User: The target is the proteinase inhibitor I42 chagasin domain-containing protein from the Bacteroidota/Chlorobiota group.

Target sequence: MENIFTISIDDIKSLMNSDKKEFVVYKNQYKKLKISSTLSPKTTGVMIWKKSQYELMLNCSRQGGCGAKSLNLNFSLGDNFYLFDIKDFNIGSYKILYSVKDDEMIVFDLLVK

Starting antibody Fv, numbered sequentially along each chain: VH: EVQLQESGPSLVKPSQTLSLTCSVTGDSITSDAWSWIRKFPGNKLEYMGYINYKGNTYYHPSLKSRISITRDTSKNQHYLQLSSVTTEDTATYYCANLFKGYWGEGTLVTVSA VL: DIVLTQSPATLSVTPGDSVSLSCRASQSVDSQLHWYQQKSHESPRLLIKYYLFRVSGIPSRFSGSGSGTDFTLSINSVETEDFGMYFCQQGFDVPFTFGGGTKLEIK

A model of the two together, with the target as the first chain:
């Protein structure tokens, strides 16, 4: 039995705008991070940023440009999920962007402890 | 609800200075960076430069001796000046917020004797 | 400067066809590759930001994929309103640059 921390995109979509969209994962309790959805993987995507780089990227608009970088983490792709090794994350704060169907991008926080 | 509108002369003689105004409504120009882009005959787009939220500018190296971008925050306008124009400067000129994807309608400027 | 090379230059298709447009960068632009549509006599319209994320109001038949230097815009079942020019644009490093465009036209 693997220790898998699961984030369901469908559950996040049911949250009200005022609800906190933050998840906390402890590296000593979980081996895998699973992000799952009912959508086909070929119509969705995922992008991961260190929080500091995400904030730099947002500030680029005001400044006119900068070289902010997302993370290029390895993952396994299943029928309706992305699977990451928790050990590939350093301790810290992350922004996760998930592409869903029509007119929605879901942004949520991940805190790795 | 953010709208951008270019204004200025449609015909400029060689060696003169091209002067354009971008009027912005629905947002303050001091909250973001604002760019000028031009489209040549044949559909080639060229980024010309920006003025950022602090009033600092960036200019494309090929234009830096001839270009000036300024603003008037009380009028919520920014301005393009391109000196010593030639017929090769004939293009449709756009003002834009490039990172948010807001573009003006564009204005054709013809440089002709 | 980062050069963006788009191919093909022209696509002639019948409504209902599915197409893919290519954009290749001369060096990595990370995730900062964006797709625009420009119809005749209109301003550019942002379709896809950060190569992957469809802008609000853009139909689901538009999708983006790629990484680093190789990017694709896909249109599933082209509609008559989709004909026009398509440009990629990198926002990673100044000067920001645009591809030469792909013209999507009716056969």
């Amino acid at each position: 039995m693997e220790n898998i921390f699961t984030i369901s995109i469908d559950d996040i979509k049911s949250l009200m705008n005022s609800d906190k969209k933050e998840f906390v994962v402890y590296k000593n309790q979980y081996k895998k991070l699973k992000i799952s959805s009912t959508l086909s993987p070929k119509t969705t995507g995922v992008m991961i940023w260190k929080k500091s780089q995400y904030e730099l990227m947002l500030n680029c608009s005001r400044q006119g440009g900068c070289g902010a970088k997302s993370l290029n983490l390895n993952f396994s792709l299943g029928d309706n999920f992305y699977l990451f090794d928790i050990k590939d994350f350093n301790i810290g704060s992350y922004k996760i962007l998930y592409s869903v169907k029509d007119d929605e991008m879901i942004v949520f926080d991940l805190l790795v402890k | 609800e953010v709208q951008l509108q270019e204004s200025g002369p449609s015909l400029v003689k060689p060696s003169q200075t091209l002067s354009l105004t971008c009027s912005v409504t629905g947002d303050s120009i001091t909250s973001d960076a604002w760019s000028w882009i031009r489209k040549f005959p044949g559909n080639k787009l060229e980024y010309m430069g920006y003025i950022n939220y602090k009033g600092n500018t960036y200019y494309h190296p090929s234009l830096k001796s001839r270009i000036s971008i300024t603003r008037d925050t009380s009028k919520n306008q920014h301005y393009l000046q391109l000196s010593s124009v030639t017929t090769e400067d004939t293009a449709t000129y756009y003002c834009a917020n490039l990172f948010k994807g807001y573009w003006g309608e564009g204005t054709l400027v013809t440089v002709s004797a | 400067d980062i050069v963006l090379t788009q191919s093909p230059a022209t696509l002639s298709v019948t409504p209902g066809d599915s197409v893919s447009l290519s954009c290749r960068a001369s060096q990595s632009v990370d995730s900062q590759l964006h797709w625009y549509q420009q119809k005749s006599h209109e301003s550019p319209r942002l379709l896809i930001k950060y190569y992957l994320f469809r802008v609000s109001g853009i139909p689901s038949r538009f999708s983006g994929s790629g990484s680093g230097t190789d990017f694709t815009l896909s249109i599933n079942s082209v509609e008559t309103e989709d004909f026009g020019m398509y440009f990629c644009q990198q926002g990673f490093d100044v000067p920001f640059t645009f591809g030469g465009g792909t013209k999507l036209e009716i056969k």

Expert: All structures and outcomes here are computed predictions, with no experimental check.

User: Up, down, or flat: how does light p.Phe53Trp affect binding?

Expert: Up, by prediction, so this design becomes the running best. In CDR-L2, Phe53 lies against target Met47, Leu97, Ser99 and Met105. Tryptophan keeps only Leu97 and Met105, but light Tyr50 now reaches target Trp49, and light Leu52 reaches target Met105. The larger ring may help the whole loop settle on this hydrophobic patch.

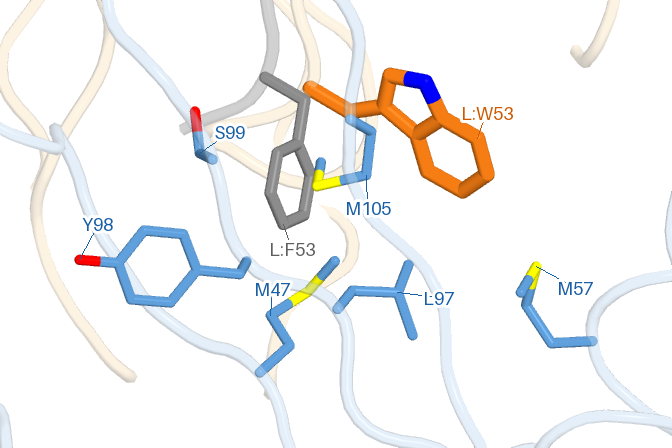
Light p.Phe53Trp, with the old side chain gray, the new one orange, and target residues including Met47, Leu97 and Met105 blue. Here and below, any dashes link polar atoms that lie close in one sampled model; a bond that most other predictions lack is treated as absent in the text.

User: Is this binder improved by light p.Tyr50Ala?

Expert: It appears not; predicted binding worsens sharply. This CDR-L2 tyrosine rests on target Met47, Trp49 and Met57, whereas alanine makes no lasting contact. A methyl group is probably too small to cover these bulky, nonpolar side chains.

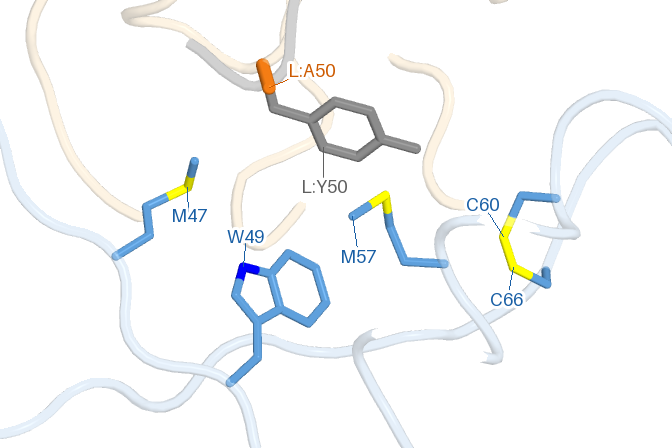
Light p.Tyr50Ala with target Met47, Trp49 and Met57.

User: Might heavy p.Lys100Tyr be expected to bind the target more poorly?

Expert: Yes, poorer binding is expected. Lys100 in CDR-H3 sits against target Ser61, which tyrosine only grazes. Neighboring heavy Phe99 also trades target Cys60 and Gly65 for Met57, suggesting that a rigid ring in place of the flexible lysine disturbs the loop.

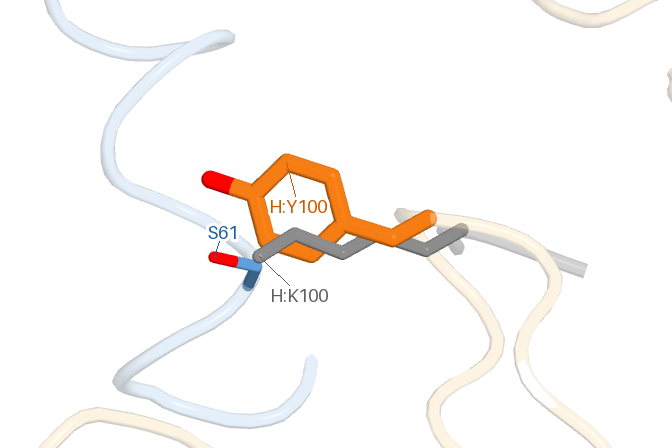
Heavy p.Lys100Tyr with target Ser61.

User: Does light p.Leu52Asn send binding up, down, or leave it flat?

Expert: Far down, in the prediction. Leu52 in CDR-L2 nestles among target Gly45, Val46, Met47, Ser99 and Met105, while asparagine merely brushes Val46 and Met47. Hydrogen bonds elsewhere also go, including light Asp30's to the target Ser70 backbone. Although similar in size, a polar amide seems ill suited to this largely greasy surface.

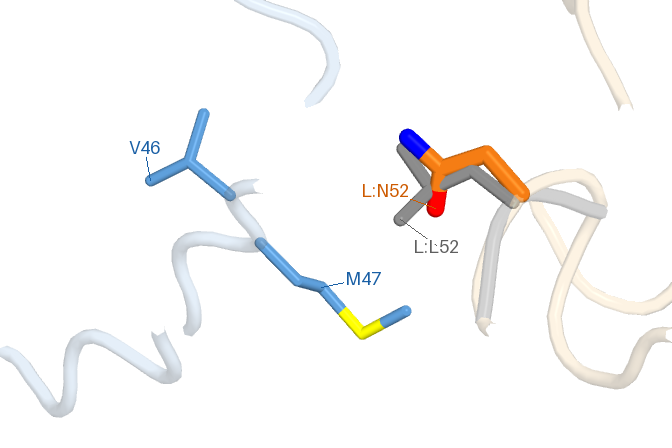
Light p.Leu52Asn with target Val46 and Met47, the old binder overlaid on the new pose.

User: Does heavy p.Ala33Gln improve the binder?

Expert: It appears not; modelled binding is much worse. Ala33 in CDR-H1 touches target Arg62, and its backbone hydrogen bonds to that of target Ser61. The glutamine design cannot be placed reliably, so its contacts are unknown. There may be little room for a long side chain where the backbones come so close.

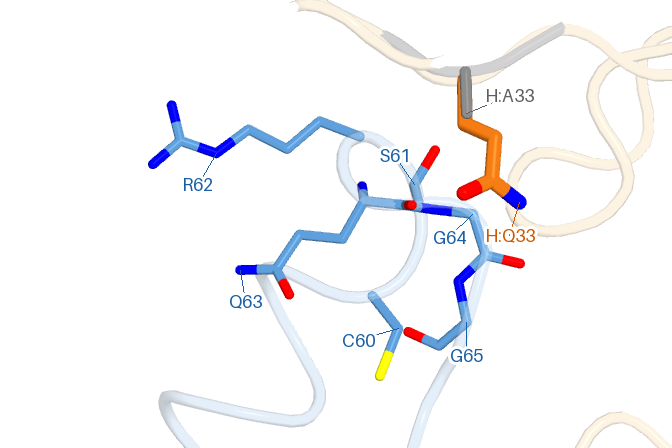
Heavy p.Ala33Gln overlaid on the earlier design's pose, with target Ser61, Arg62 and Gln63.

User: Might heavy p.Tyr53Thr weaken binding?

Expert: Yes, much weaker binding is expected. Tyr53 in CDR-H2 lies along target Arg62 and Gln63 and forms a backbone-to-backbone hydrogen bond with Arg62. No dependable binding arrangement emerges with threonine. It could in principle make the same backbone bond, so the missing ring is the likelier cause.

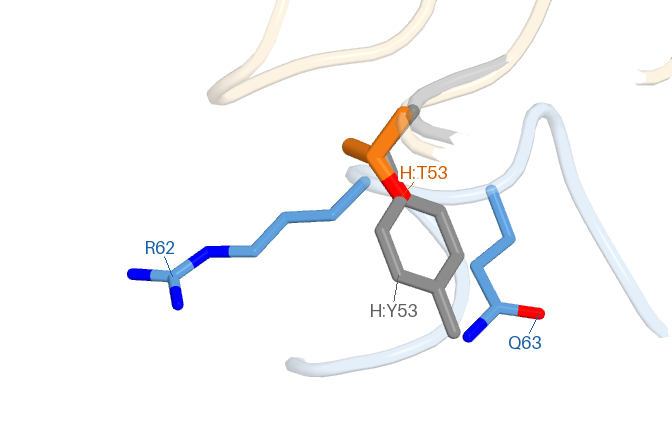
Heavy p.Tyr53Thr with target Arg62 and Gln63.

User: Up, down, or flat for heavy p.Phe99Tyr?

Expert: About flat, by prediction, and the running best keeps phenylalanine. Either ring at this CDR-H3 position covers target Cys60, Ser61 and Gly65. The added hydroxyl brings no evident benefit, and heavy Asn97 loses its hydrogen bond to target Ser61 at little apparent cost.

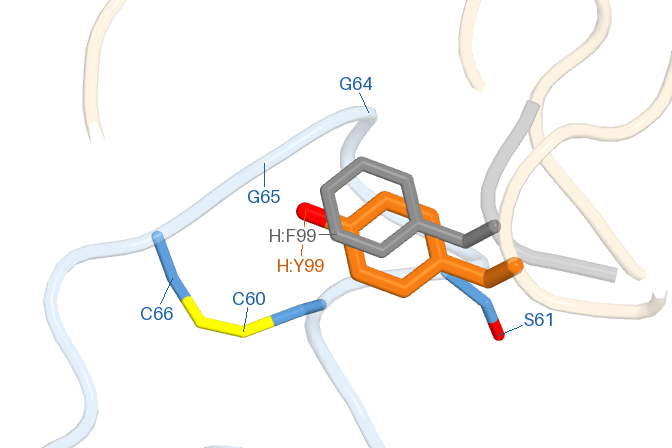
Heavy p.Phe99Tyr with target Cys60, Ser61 and Gly65.

User: Is the binder improved by heavy p.Phe99Asp?

Expert: It appears not; computed binding falls steeply. Aspartate keeps the contact with target Ser61 but gives up Cys60 and Gly65, and heavy Asp32 and Ala33 lose contacts too. Replacing a broad ring with a small charged group probably leaves a gap while making the site costlier to shield from water.

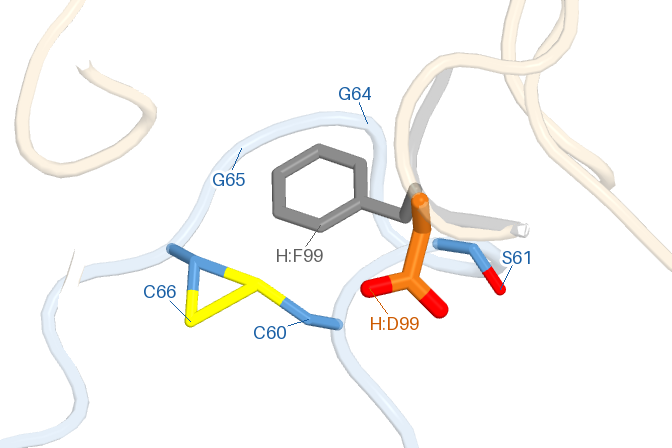
Heavy p.Phe99Asp with target Cys60, Ser61 and Gly65.

User: Would heavy p.Asp32Thr be expected to bind more poorly?

Expert: Yes, poorer binding is predicted. Asp32 in CDR-H1 hydrogen bonds to target Ser61 and the Arg62 backbone, whereas threonine bonds only to the Ser61 backbone. Heavy Asn52 also loses its bond to the target Gln63 backbone, though heavy Tyr50 gains one. The carboxylate seems better able to span this polar stretch.

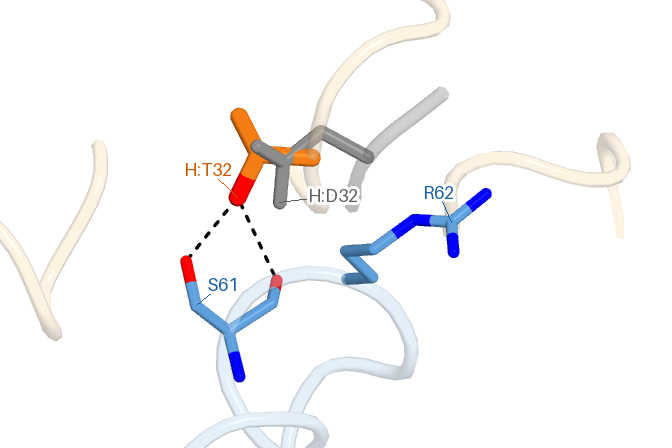
Heavy p.Asp32Thr with target Ser61 and Arg62.

User: Up, down, or flat: what does heavy p.Tyr53Met do to binding?

Expert: Down, by a wide predicted margin. Tyrosine's fit against target Arg62 and Gln63 gives way to a complex too uncertain to interpret. With threonine also faring badly, the position appears to need a flat aromatic face that a flexible hydrophobic chain cannot supply.

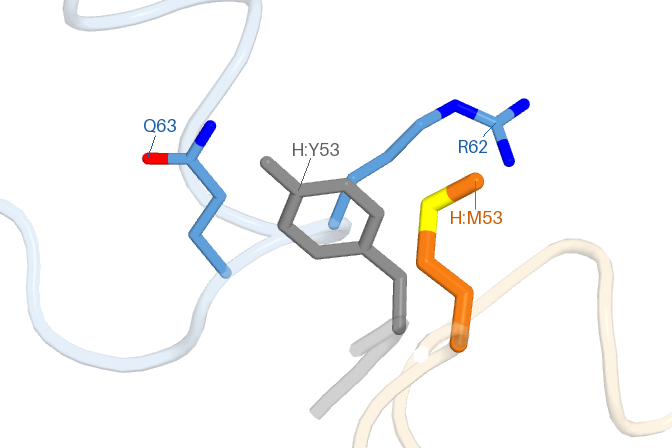
Heavy p.Tyr53Met with target Arg62 and Gln63.

User: Does heavy p.Phe99Asn make a better binder?

Expert: It appears not; predicted binding is far worse. The ring over target Cys60, Ser61 and Gly65 is gone, and the design finds no trustworthy placement. Because asparagine is neutral, charge alone is unlikely to explain the aspartate result. Both substitutions exchange a large nonpolar surface for a small polar one.

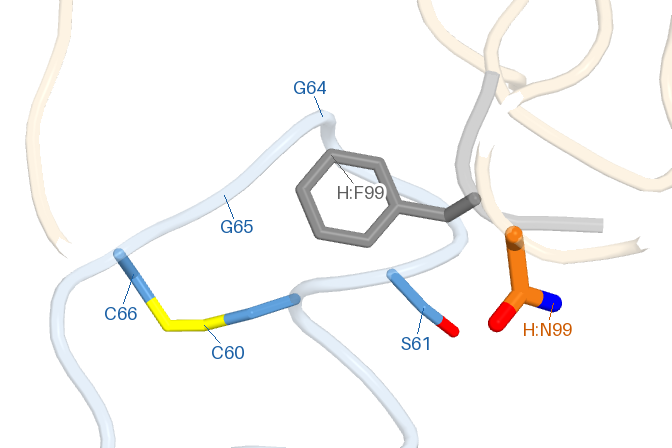
Heavy p.Phe99Asn with target Cys60, Ser61 and Gly65.

User: Might light p.Tyr50Glu bind more poorly?

Expert: Yes, far poorer binding is expected. Tyrosine covers target Met47, Trp49 and Met57, but how the glutamate design would sit is unresolved. Glutamate is longer than alanine and still no remedy, plausibly because it offers a charge where the target favors a ring.

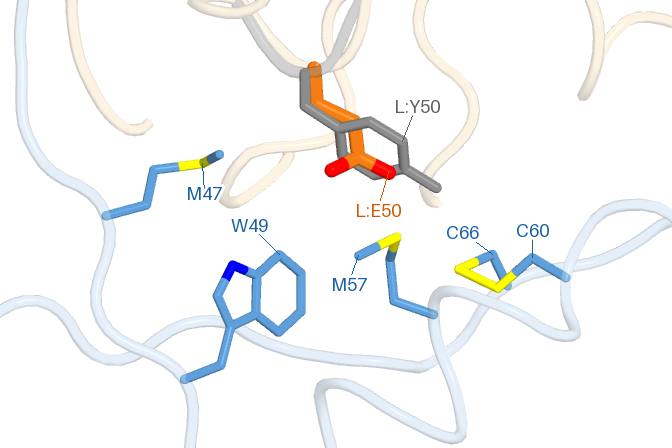
Light p.Tyr50Glu overlaid on the earlier design's pose, with target Met47, Trp49 and Met57.

User: Is binding up, down, or flat with heavy p.Phe99Trp?

Expert: Roughly flat in the prediction, so phenylalanine stays. Tryptophan retains target Cys60, Ser61 and Gly65 and adds Gly64, while heavy Asp32, Ala33 and Asn97 lose contacts with target Arg62 or Ser61. These changes may cancel out. Aromatic character seems to matter more here than ring size.

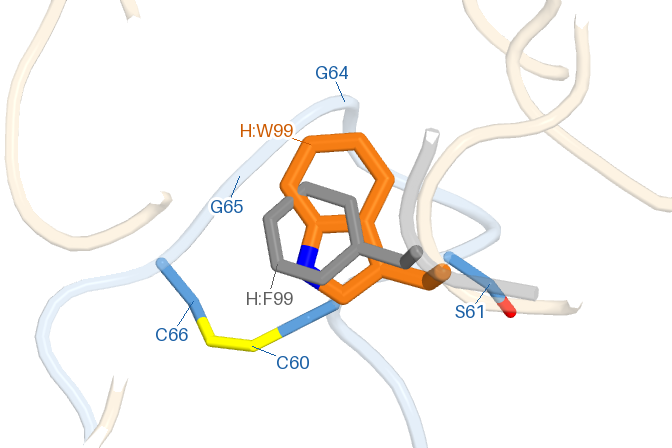
Heavy p.Phe99Trp with target Cys60, Ser61, Gly64 and Gly65.

User: Is the binder improved by light p.Gln32Tyr?

Expert: It appears so; predicted binding improves, and the substitution joins light Trp53 in the running best. Gln32 in CDR-L1 offers only a hydrogen bond to the target Ala68 backbone. Tyrosine preserves it while fitting against target Trp49, Met57, Cys60, Cys66 and Ala68. Filling this nonpolar site probably outweighs losing heavy Ala33's backbone bond to target Ser61 and light Tyr50's contact with target Trp49.

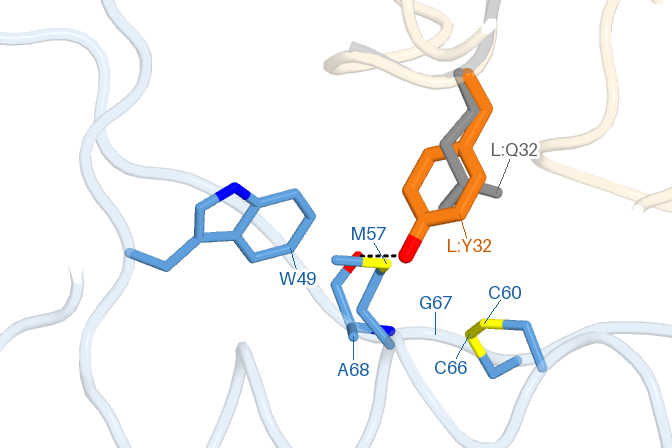
Light p.Gln32Tyr with target Trp49, Met57, Cys60, Cys66 and Ala68.

User: Might heavy p.Lys100Ser be expected to weaken binding?

Expert: Yes, a large loss is predicted. Lys100 only skims target Ser61 in the running best, and serine holds no stable contact. The binder shifts, with heavy Asn52 and Asn97 losing hydrogen bonds and heavy Phe99 leaving target Cys60. Lysine's own contact hardly explains so large an effect; given the tyrosine result too, it may support the loop's shape.

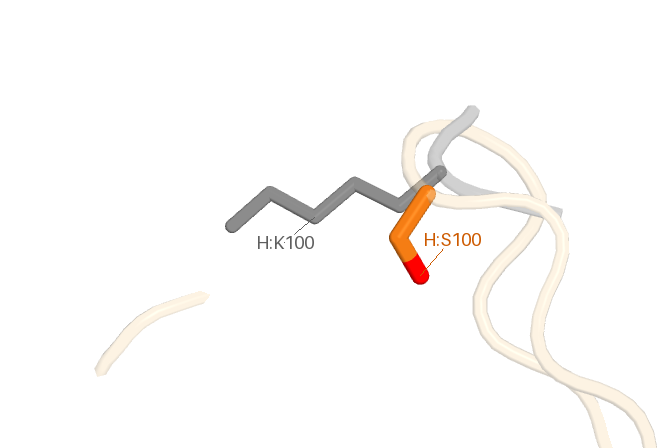
Heavy p.Lys100Ser, the old binder overlaid on the new pose, with no target residue near enough to show.

User: Up, down, or flat for the reversion light p.Trp53Phe?

Expert: Down, by prediction, so tryptophan stays. Phenylalanine regains target Met47 and Ser99 alongside Leu97 and Met105, but light Leu52 loses target Val46. Touching more residues need not mean a better fit, and tryptophan's advantage may again lie partly in how it seats its neighbors.

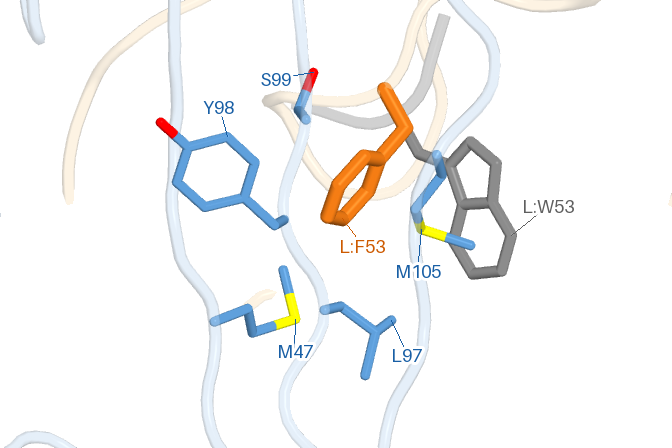
Light p.Trp53Phe with target Met47, Leu97, Ser99 and Met105.

User: Does light p.Ser31Asp improve the binder?

Expert: It appears not; modelled binding drops greatly. Ser31 in CDR-L1 hydrogen bonds to target Ser70, and the aspartate design yields no credible complex to compare. Aspartate is larger, charged and unable to donate a hydrogen bond from its side chain, any of which could be responsible.

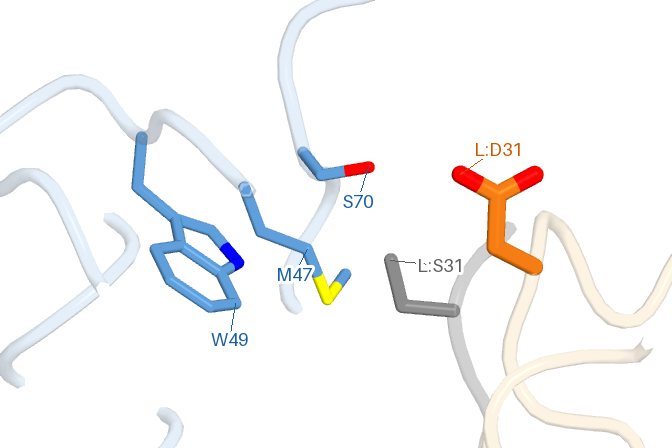
Light p.Ser31Asp with target Met47, Trp49 and Ser70.

User: Might light p.Asp30Asn bind the target more poorly?

Expert: No; it is predicted to bind better and becomes the running best. At this CDR-L1 position, asparagine keeps aspartate's contact with target Lys69 and its hydrogen bonds to the Ser70 side chain and backbone, and now also rests against Ser70. That small change does not fully explain the gain. A neutral amide may be easier to bury, even beside a lysine.

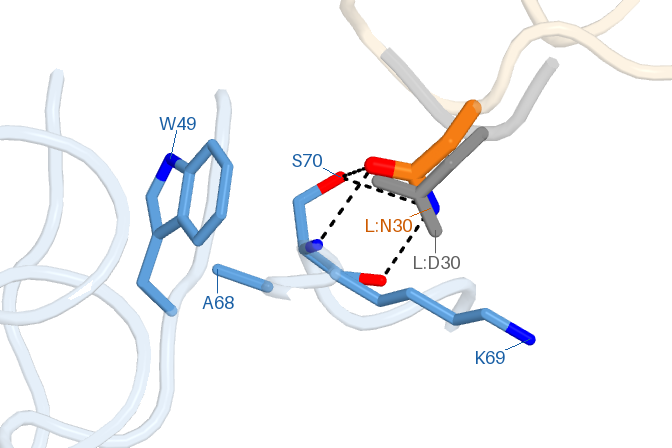
Light p.Asp30Asn with target Lys69 and Ser70.

User: Which design is best overall?

Expert: The one combining light p.Phe53Trp, p.Gln32Tyr and p.Asp30Asn, with the heavy chain unchanged. It is predicted to bind far better than the start, through a confidently modelled interface.

Final sequence: VH: EVQLQESGPSLVKPSQTLSLTCSVTGDSITSDAWSWIRKFPGNKLEYMGYINYKGNTYYHPSLKSRISITRDTSKNQHYLQLSSVTTEDTATYYCANLFKGYWGEGTLVTVSA VL: DIVLTQSPATLSVTPGDSVSLSCRASQSVNSYLHWYQQKSHESPRLLIKYYLWRVSGIPSRFSGSGSGTDFTLSINSVETEDFGMYFCQQGFDVPFTFGGGTKLEIK

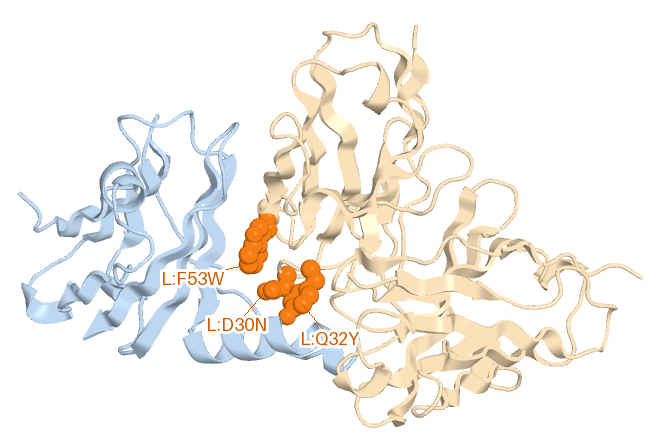
The whole final complex, with the target pale blue, the binder pale orange, and side chains that differ from the start as orange spheres.

User: What does this target want from a binder?

Expert: The predictions favor large nonpolar side chains on the light chain: Tyr32 against target Trp49, Met57 and the nearby cysteines, Tyr50 on target Met47 and Met57, Leu52 around target Val46 and Met47, and Trp53 on target Leu97 and Met105. Beside target Ser70, they favor neutral hydrogen bonding through light Asn30 and Ser31.

Along target Cys60 to Gly65, they favor heavy Asp32 for hydrogen bonds, a small heavy Ala33, the ring of heavy Tyr53, and phenylalanine, tyrosine or tryptophan at heavy position 99. Heavy Lys100 is best kept despite its modest contact.

They weigh against replacing the interface rings with nonaromatic residues, putting a polar amide at light position 52, crowding heavy position 33, and placing acidic side chains at light positions 30, 31 or 50 or heavy position 99.